The target is a bacterial protein of the DUF2203 family, or possibly one domain of it. Its binding site combines the faces of helices with nearby strands and loops.

Target sequence: MAEYKTKRIFTYEEALEALPQVQKITTEAIQEISVLAAQIFALRDEDQKKRYEKQQAVIVNNWVQTLEQMGCEVKGLWLVDFDNGEGYYCWQYPESNLEYFHGYTEGFAGRSKLF

The starting design is a 94-residue minibinder: SEEELEEKLREKAEEIVEAVKELFGEEKVIEYTSRYDPATKLLFLTVYIIDEGDPDKNQIWAIISMPDGSFKISLFGRGDISEDDLEEILEKVR

Co-folded model of the target and the binder:
Amino acid sequence: MAEYKTKRIFTYEEALEALPQVQKITTEAIQEISVLAAQIFALRDEDQKKRYEKQQAVIVNNWVQTLEQMGCEVKGLWLVDFDNGEGYYCWQYPESNLEYFHGYTEGFAGRSKLF
Amino acid sequence: SEEELEEKLREKAEEIVEAVKELFGEEKVIEYTSRYDPATKLLFLTVYIIDEGDPDKNQIWAIISMPDGSFKISLFGRGDISEDDLEEILEKVR
């Protein structure tokens, strides 16, 4: 069954079209995690803290799964790659545009501007 | 100040990375990225634990700061960390 991870090759225009949704679901995940972080900080009950920490982990895992179902690759918090057949167009929260590229072997730190 | 908070969080993130290197050191390649988010005042740390002999054993750790400047560890991606490994790293940071 091929639906557990969607492999997709993006043109630049297709990645740009997807970017607003990637930005939206990433911002929502970060906001939910921030609310939970504040709740964990205010708690004294270690069992309740652990429940909220597990909820944060669920939010991260759901974020990863959602992006992968869109055909993106997640390289970390909050790093999203769009495979273009030669490497990755890459986006990092809170970047407003899709302006970076890196090769398959260069990793995120080796990324360079498209323009 | 916010600059002081960010600096403290980055220093703690470096301590976590060094603890991971000590735990896995010579068997794995350790890389990381960190991002301080001014909107939430949280630091997000990703640690890559790379098994050059078997990529299926690669681990990616997502680590999130707390409002008080402490950190907690969440695993994301392939591979699991043991609770003992988590506790060892947490003890080394604080």
């Amino acid at each position: 069954m091929a639906e557990y991870k969607t492999k997709r090759i993006f043109t630049y225009e297709e990645a740009l079209e997807a970017l607003p949704q990637v930005q939206k679901i990433t911002t929502e995940a970060i906001q939910e995690i921030s609310v939970l972080a504040a709740q964990i900080f205010a708690l004294r009950d270690e069992d309740q803290k652990k429940r909220y920490e597990k909820q944060q982990a669920v939010i991260v895992n759901n974020w990863v799964q959602t992006l992968e179902q869109m055909g993106c690759e997640v390289k970390g918090l909050w790093l999203v790659d769009f495979d273009n057949g030669e490497g990755y167009y890459c986006w990092q929260y809170p970047e407003s545009n899709l302006e970076y590229f890196h090769g398959y072997t260069e990793g995120f730190a080796g990324r360079s501007k498209l323009f | 100040s916010e600059e002081e908070l960010e600096e403290k969080l980055r220093e703690k993130a470096e301590e976590i990375v060094e603890a991971v290197k000590e735990l896995f050191g010579e068997e794995k390649v350790i890389e990381y990225t960190s991002r301080y988010d001014p909107a939430t005042k949280l630091l997000f740390l990703t640690v890559y634990i790379i098994d050059e002999g078997d990529p299926d054993k690669n681990q990616i750790w997502a680590i999130i700061s707390m409002p008080d400047g402490s950190f907690k560890i969440s695993l994301f991606g392939r591979g699991d960390i043991s609770e003992d490994d988590l506790e060892e790293i947490l003890e080394k940071v604080r």

The binder meets this site mainly through four strands. All structures and binding effects described here are computed predictions, not measurements. Each trial makes substitutions in the baseline, the best design so far, and is compared with it.

Trial 1 makes Tyr48→Met/Ser74→Thr/Leu75→Arg/Phe76→His. On binder strand 2, Tyr48 hydrogen-bonds to the backbone of target Lys75. On strand 4, Ser74 grazes target Ala57, Leu75 has no lasting contact, and Phe76 rests against target Val60 and Val64. Given these substitutions, the binder is predicted to bind far worse. No reliable bound arrangement emerges, so the cause is uncertain, though methionine cannot supply the tyrosine's hydrogen bond and histidine is a more polar partner for the valines.

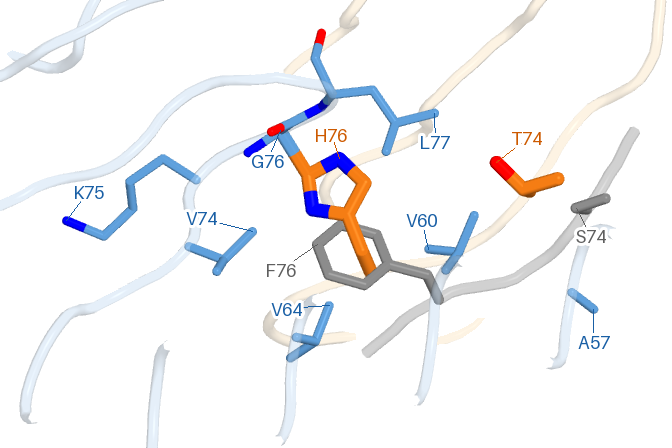
Phe76→His and Ser74→Thr, with old side chains in gray, new ones in orange, and target residues including Ala57, Val60 and Val64 in blue. In every panel, a dashed line is a polar contact in that particular model; the text counts only contacts that most of the models share.

Trial 2 tries Asp37→Asn/Lys72→Arg. Asp37, on strand 1, hydrogen-bonds to target Tyr93, while Lys72, on strand 4, lies against target Glu53. The binder bearing this pair falls far below the baseline in predicted binding. It cannot be placed on the target with confidence, so contacts offer no explanation. Both changes look conservative, but one removes a charge and the other enlarges a charged group.

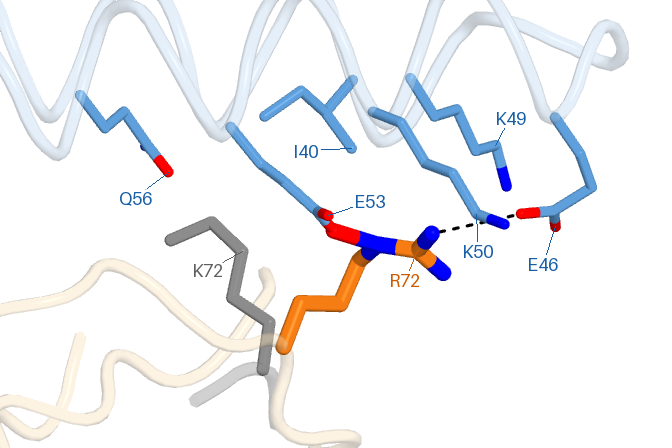
Lys72→Arg near target Glu46, Lys49, Glu53 and Gln56.

Trial 3 introduces Leu42→Gly/Phe76→Thr. Leu42, on strand 2, touches target Ser34 and Ala37, and Phe76 covers the target's helical valines. Under these substitutions, computed affinity drops sharply, with no dependable complex. Shrinking both side chains plausibly removes too much nonpolar surface, and glycine may also loosen the strand.

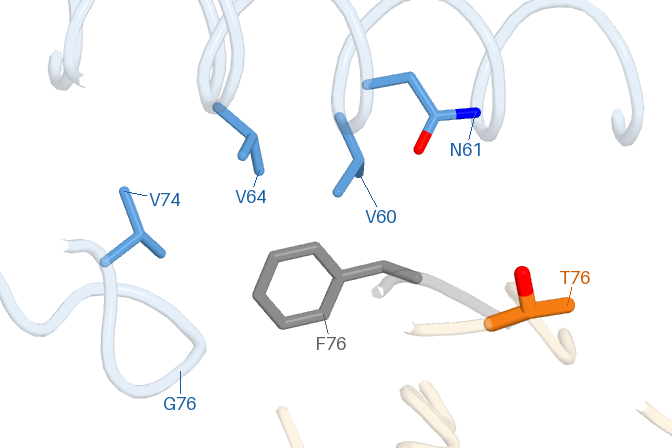
Phe76→Thr near target Val60, Asn61 and Val64, with the variant laid onto the earlier design's pose.

Trial 4 makes Leu42→Arg/Phe44→Leu. Next to Leu42 on the same face of strand 2, Phe44 nestles among target Ile30, Leu77 and Trp78. In the model, the pair renders the binder much less sticky. Its position on the target is unresolved, but a charge beside this hydrophobic patch and a smaller side chain within it could each be costly.

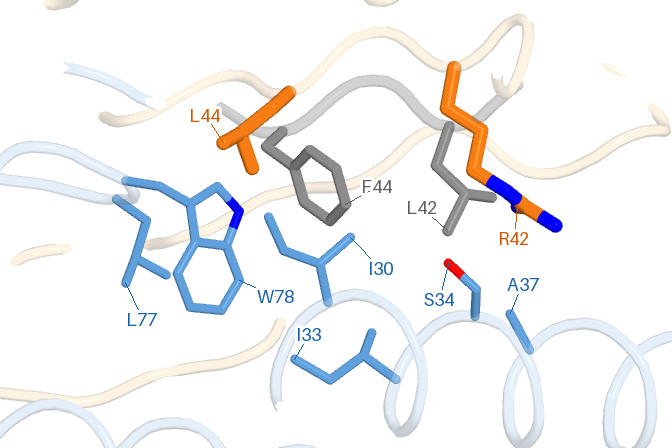
Phe44→Leu and Leu42→Arg near target Ile30, Ser34, Ala37, Leu77 and Trp78.

Trial 5 combines Arg35→Glu/Tyr48→His/Ala62→Asp/Phe76→Leu. Arg35 hydrogen-bonds to target Gln92 and Tyr48 to the target's Lys75 backbone, while Ala62 touches target Leu77 and Phe76 the valines. Relative to the baseline, the set is predicted to be neutral, and it is not kept. Glu35 and His48 preserve the hydrogen bonds, and Asp62 still meets target Leu77. Leu76 has no stable contact, but binder Thr33 now rests on target Leu79. The preserved bonds may explain why so much change is tolerated.

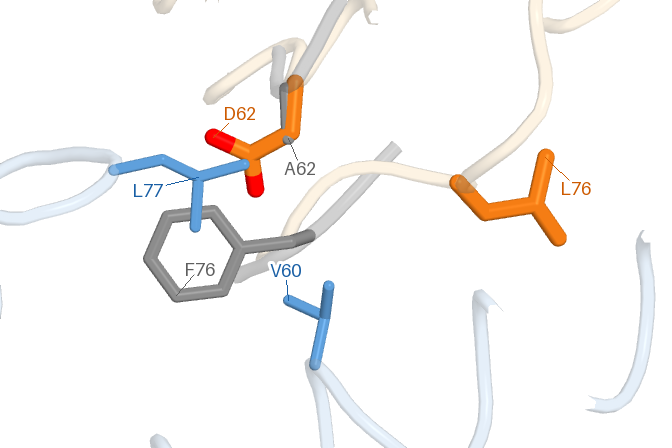
Phe76→Leu and Ala62→Asp near target Val60 and Leu77, with the old binder laid onto the new pose.

Trial 6 tests Phe44→Tyr/Ile64→Tyr. Phe44 occupies the hydrophobic patch, and Ile64, on strand 3, touches target Ile33. The computed verdict is strongly unfavorable. Tyr64 adds a hydrogen bond to target Gln56, but Tyr44 loses target Ile30, and binder Arg35, Leu42 and Met66 each give up a contact. The added hydroxyl or bulk may disturb the fit by more than a new hydrogen bond repays.

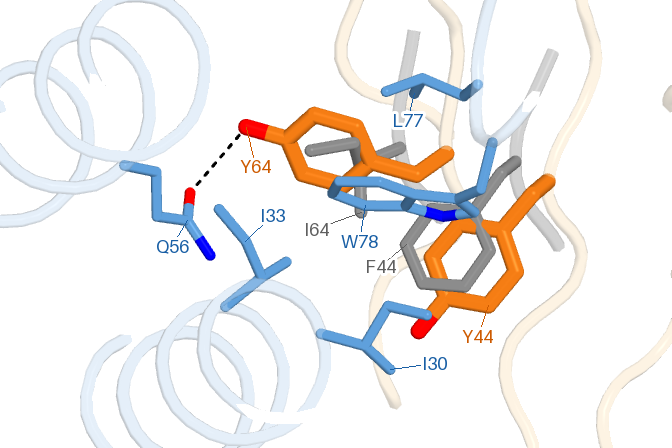
Phe44→Tyr and Ile64→Tyr with target Ile30, Ile33, Gln56, Leu77 and Trp78.

Trial 7 makes Phe44→Leu/Phe76→Tyr, changing the rings that meet the target's Trp78 patch and its valines. With these substitutions, the binder is expected to bind far worse. No convincing complex forms. Leu44 has again accompanied a large loss, which casts suspicion on it, although it has not been tested alone.

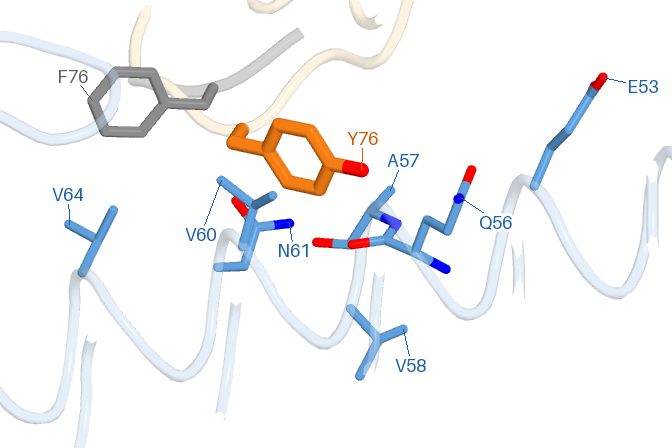
Phe76→Tyr near target Ala57, Val60 and Val64, with the variant laid onto the earlier design's pose.

Trial 8 brings Arg35→Val/Ala39→Met/Pro67→Gly/Phe76→Pro. Arg35 bonds to target Gln92, the loop residue Ala39 brushes target Tyr93, Pro67 meets target Ala37 and Phe41, and Phe76 meets the valines. This variant underperforms the baseline in the prediction. The binder shifts, placing Val35 on target Tyr93 and Pro76 on target Gln56 and Ala57, while Met39 and Gly67 make little or no contact. The lost hydrogen bond may matter, as may putting glycine and proline into strands.

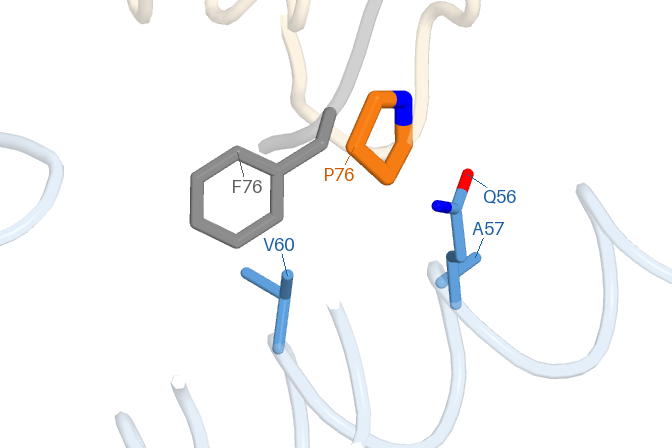
Phe76→Pro near target Gln56, Ala57 and Val60, with the old binder laid onto the new pose.

Trial 9 tries Asp37→Met/Thr46→Phe. Asp37 bonds to target Tyr93, and Thr46, on strand 2, sits against target Gly76 and hydrogen-bonds to the backbone of target Leu77. Predicted affinity goes down steeply, leaving no trustworthy structure to inspect. Both polar side chains become nonpolar, and a ring may fit poorly so close to the target's backbone.

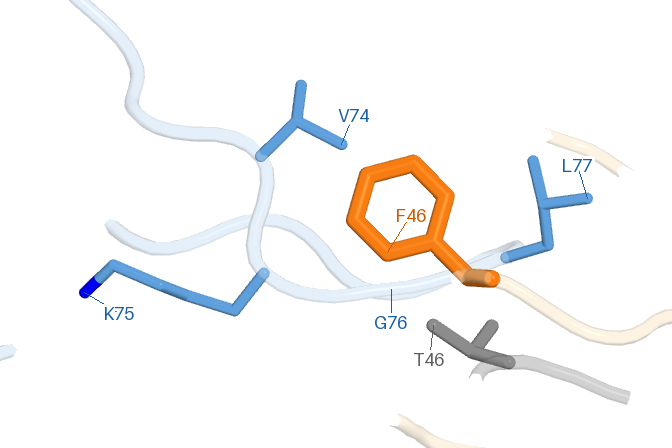
Thr46→Phe beside target Val74, Lys75, Gly76 and Leu77.

Trial 10 makes Thr33→Asn/Tyr48→Trp/Ser65→Ala/Ser70→Lys. Thr33 only skims target Leu79, Tyr48 engages target Lys75, and neither serine has a consistent partner. These substitutions make the modelled binder stickier, and it becomes the baseline. Trp48 keeps the backbone hydrogen bond while reaching target Leu79 and Phe108, and Asn33 bonds to target Gln92. Tryptophan offers a hydrogen-bond donor on a broader nonpolar surface, which plausibly helps, though the credit cannot be separated. The gain comes despite Lys70 approaching the like-charged target Lys49, and despite lost packing at binder Met66 and Pro67.

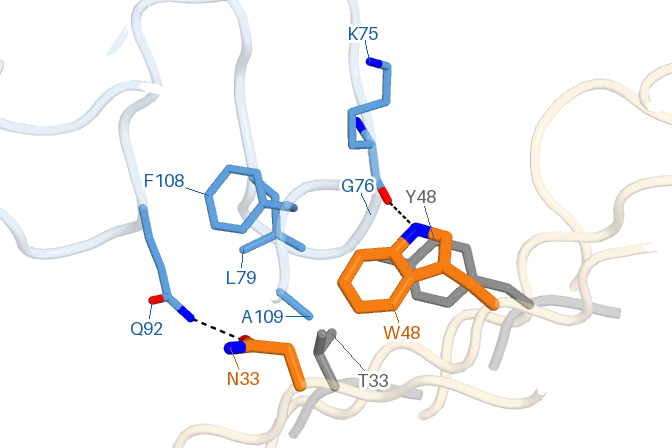
Tyr48→Trp and Thr33→Asn with target Lys75, Leu79, Gln92 and Phe108.

Trial 11 tests Arg35→Gln/Ala39→Gln. Arg35 now lies along target Gln92 and Pro94 and bonds to the backbone of target Tyr93, a residue Ala39 just brushes. The pair is expected to be neutral for binding, so the baseline stays. Gln35 retains the backbone bond, although binder Asn33 and Asp37 lose their hydrogen bonds. A positive charge at binder position 35 thus seems dispensable.

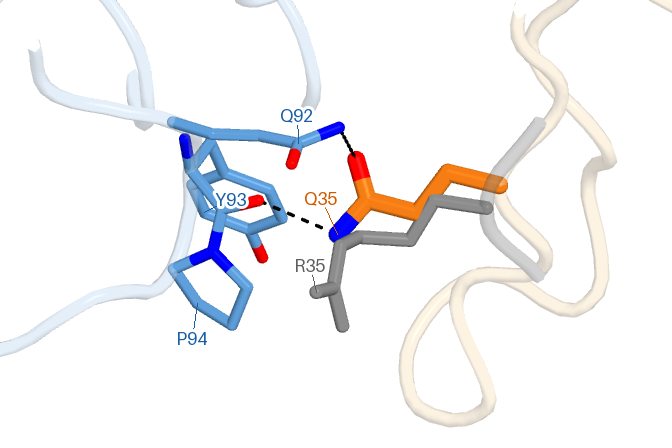
Arg35→Gln beside target Gln92, Tyr93 and Pro94.

Trial 12 makes Ser74→Asn/Phe76→Ile on strand 4. Ser74 has no regular contact, whereas Phe76 now touches target Val60, Trp63, Val64, Val74, Gly76 and Leu77. The predicted verdict is favorable, and both substitutions are carried forward. Asn74 reaches target Ala57, and Ile76 keeps target Val64, Val74 and Gly76. Isoleucine touches less than the ring did, so the benefit may come from its preference for strands or from the asparagine's new contact.

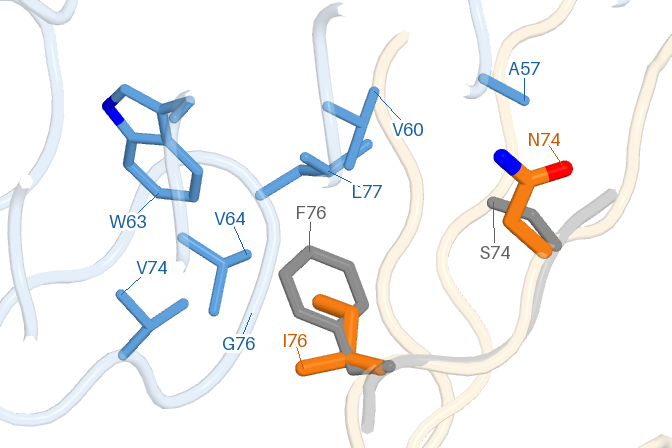
Phe76→Ile and Ser74→Asn near target Ala57, Val60, Val64 and Val74.

Trial 13 introduces Pro67→Glu/Lys72→Ala. Pro67, on strand 3, has no persistent contact in this baseline, and Lys72 lies against target Glu53. Given this pair, the binder is predicted to bind far better, and it becomes the baseline. Both new side chains settle against target Phe41 as the binder shifts. Binder Asp56 forms a salt bridge with target Lys75, Gln59 bonds to that lysine's backbone, and Asn33 meets target Leu79, while binder Ile60, Ala62 and Ile64 lose contacts. Removing a proline and shortening a lysine may let the whole sheet seat better, so the benefit need not be local.

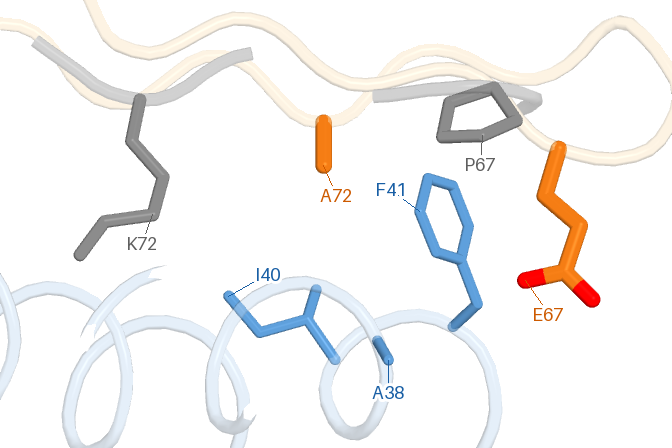
Lys72→Ala and Pro67→Glu near target Ala38, Ile40 and Phe41, with the old binder laid onto the new pose.

Trial 14 tries Leu42→Ile/Ala72→Val, at residues touching target Ser34 and Phe41 respectively. The variant performs like the baseline in the computation and is set aside. Both contacts persist, and Val72 also reaches target Ile40. Modest nonpolar exchanges appear to fit here, but the extra contact brings no evident reward.

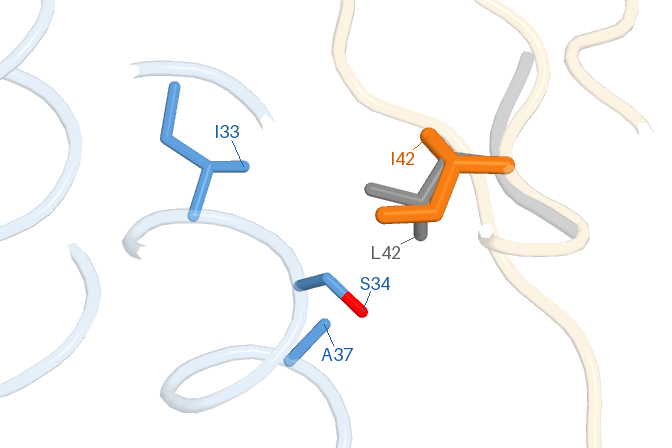
Leu42→Ile beside target Ile33, Ser34 and Ala37.

Trial 15 combines Thr46→Tyr/Ala62→Leu/Ile76→Val/Arg94→Asn. Thr46 bonds to the backbone of target Leu77, a residue Ala62 grazes. Ile76 now rests on target Ala57 and Val60, and Arg94 has no lasting contact. Under this set, modelled affinity goes down. Tyr46 contacts target Gly76 and Leu79 without the hydrogen bond, and binder Asn33 and Trp48 lose that leucine, suggesting that the ring crowds them out. Val76 keeps its partners and adds target Gln56, while Leu62 and Asn94 gain nothing.

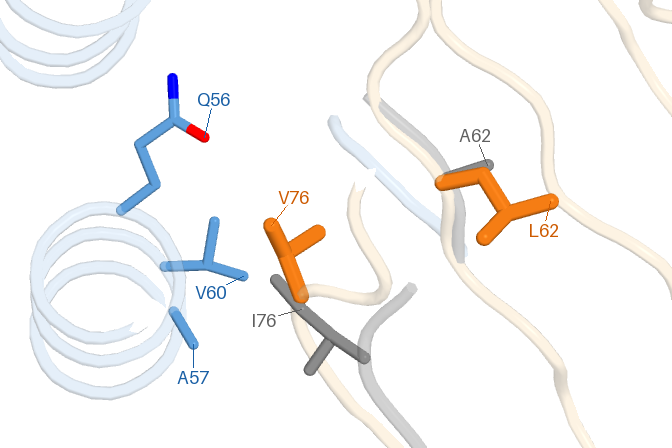
Ile76→Val and Ala62→Leu with target Gln56, Ala57 and Val60.

Trial 16 makes Thr46→Tyr/Arg78→Pro. Thr46 holds the target's Leu77 backbone, and Arg78, on strand 4, hydrogen-bonds to target Asn61. The pair leaves the binder less sticky in the prediction. Both bonds disappear, as does binder Asp56's salt bridge. Tyr46 again takes target Leu79 from Asn33 and Trp48, strengthening the case against it, though the proline may share the blame.

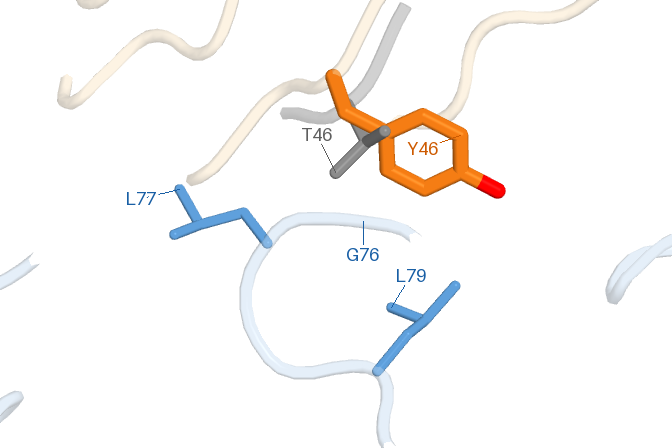
Thr46→Tyr beside target Gly76, Leu77 and Leu79.

Trial 17 tests Leu42→Ile/Thr46→Asp/Ala65→Ile/Lys70→Asn. Leu42 touches target Ser34, Thr46 makes its backbone bond, and Ala65 rests on target Phe41, which Lys70 skims. The set is predicted to be highly detrimental. Asp46 keeps the bond, Ile42 moves to target Ala37, and Asn70 meets target Ile40, but Ile65 loses target Phe41. Burying a charge against target Gly76 and Leu77 could be expensive, and isoleucine may be too large at binder position 65.

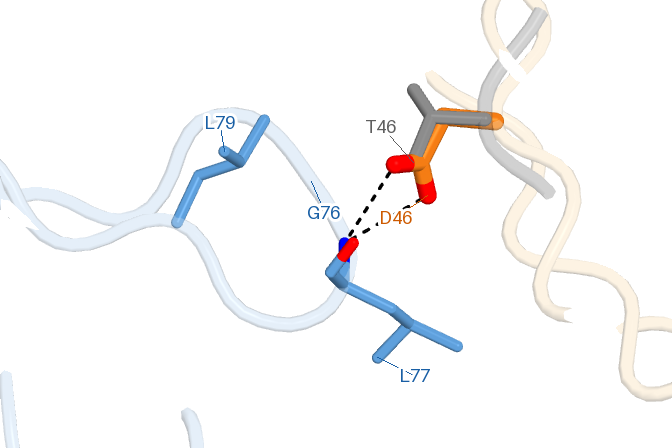
Thr46→Asp beside target Gly76, Leu77 and Leu79.

Trial 18 brings Ile63→Thr/Ala72→Ser/Asn74→Leu/Ile76→Leu. Ile63 touches target Ile33 and Gln56, Ala72 meets target Phe41, Asn74 bonds to target Gln56 and the Glu53 backbone, and Ile76 covers target Ala57 and Val60. The computed verdict is neutral, leaving the baseline unchanged. Thr63 makes only light contact, while the other new residues keep the same partners. Leu74 replaces hydrogen bonds with nonpolar contact, which may be a roughly even trade.

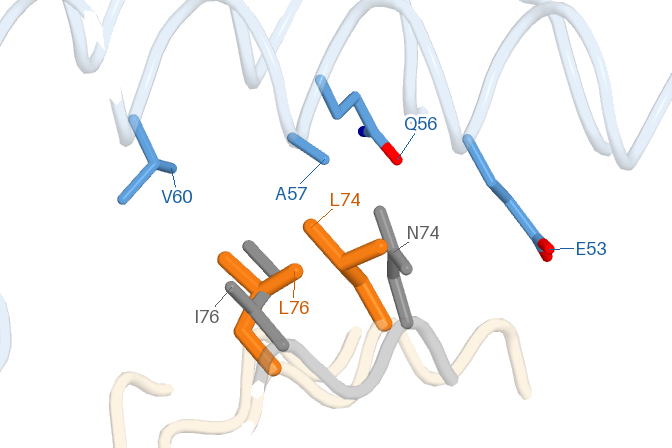
Asn74→Leu and Ile76→Leu with target Glu53, Gln56, Ala57 and Val60.

The best design overall comes from trial 13 and is predicted to bind far better than the start, with a confidently modelled interface. It carries Thr33→Asn/Tyr48→Trp/Ser65→Ala/Pro67→Glu/Ser70→Lys/Lys72→Ala/Ser74→Asn/Phe76→Ile.

Final sequence: SEEELEEKLREKAEEIVEAVKELFGEEKVIEYNSRYDPATKLLFLTVWIIDEGDPDKNQIWAIIAMEDGKFAINLIGRGDISEDDLEEILEKVR

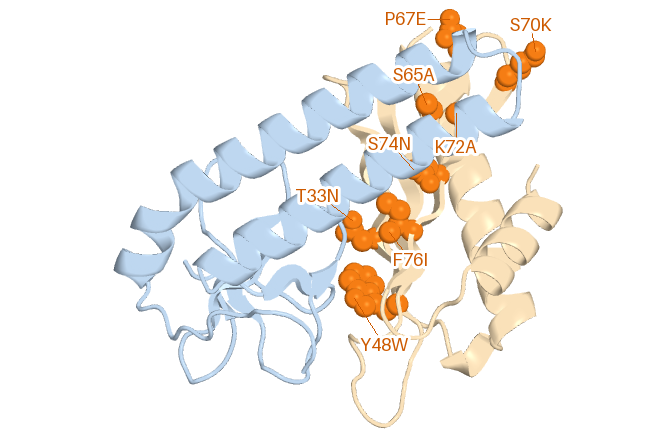
The whole final complex, with the target in pale blue, the binder in pale orange, and side chains that differ from the start as orange spheres.

The predictions favor a binder that grips the target from Lys75 to Leu79 with backbone hydrogen bonds surrounded by nonpolar contacts. On the binder, that means phenylalanine at 44, a small, uncharged polar threonine at 46, and an aromatic hydrogen-bond donor such as tryptophan at 48. Binder Asp56 and Gln59 secure target Lys75, and Trp61, never varied, covers the target's hydrophobic surface from Val60 and Val64 to Leu77.

Around this core, the predictions favor polar residues at binder positions 35 and 37, facing target Gln92 and Tyr93, and small residues at 65 and 72 that join Glu67 against target Phe41. Along the target helix from Glu53 to Asn61, they accept asparagine or leucine at binder position 74 and isoleucine or leucine at 76, with Arg78 supplying a hydrogen bond.

They disfavor variants that replace binder Phe44 or Asp37, put a ring or a charge at 46, place glycine or arginine at 42, or add proline to strand 4. Because every substitution came with others, these preferences are inferences from combinations.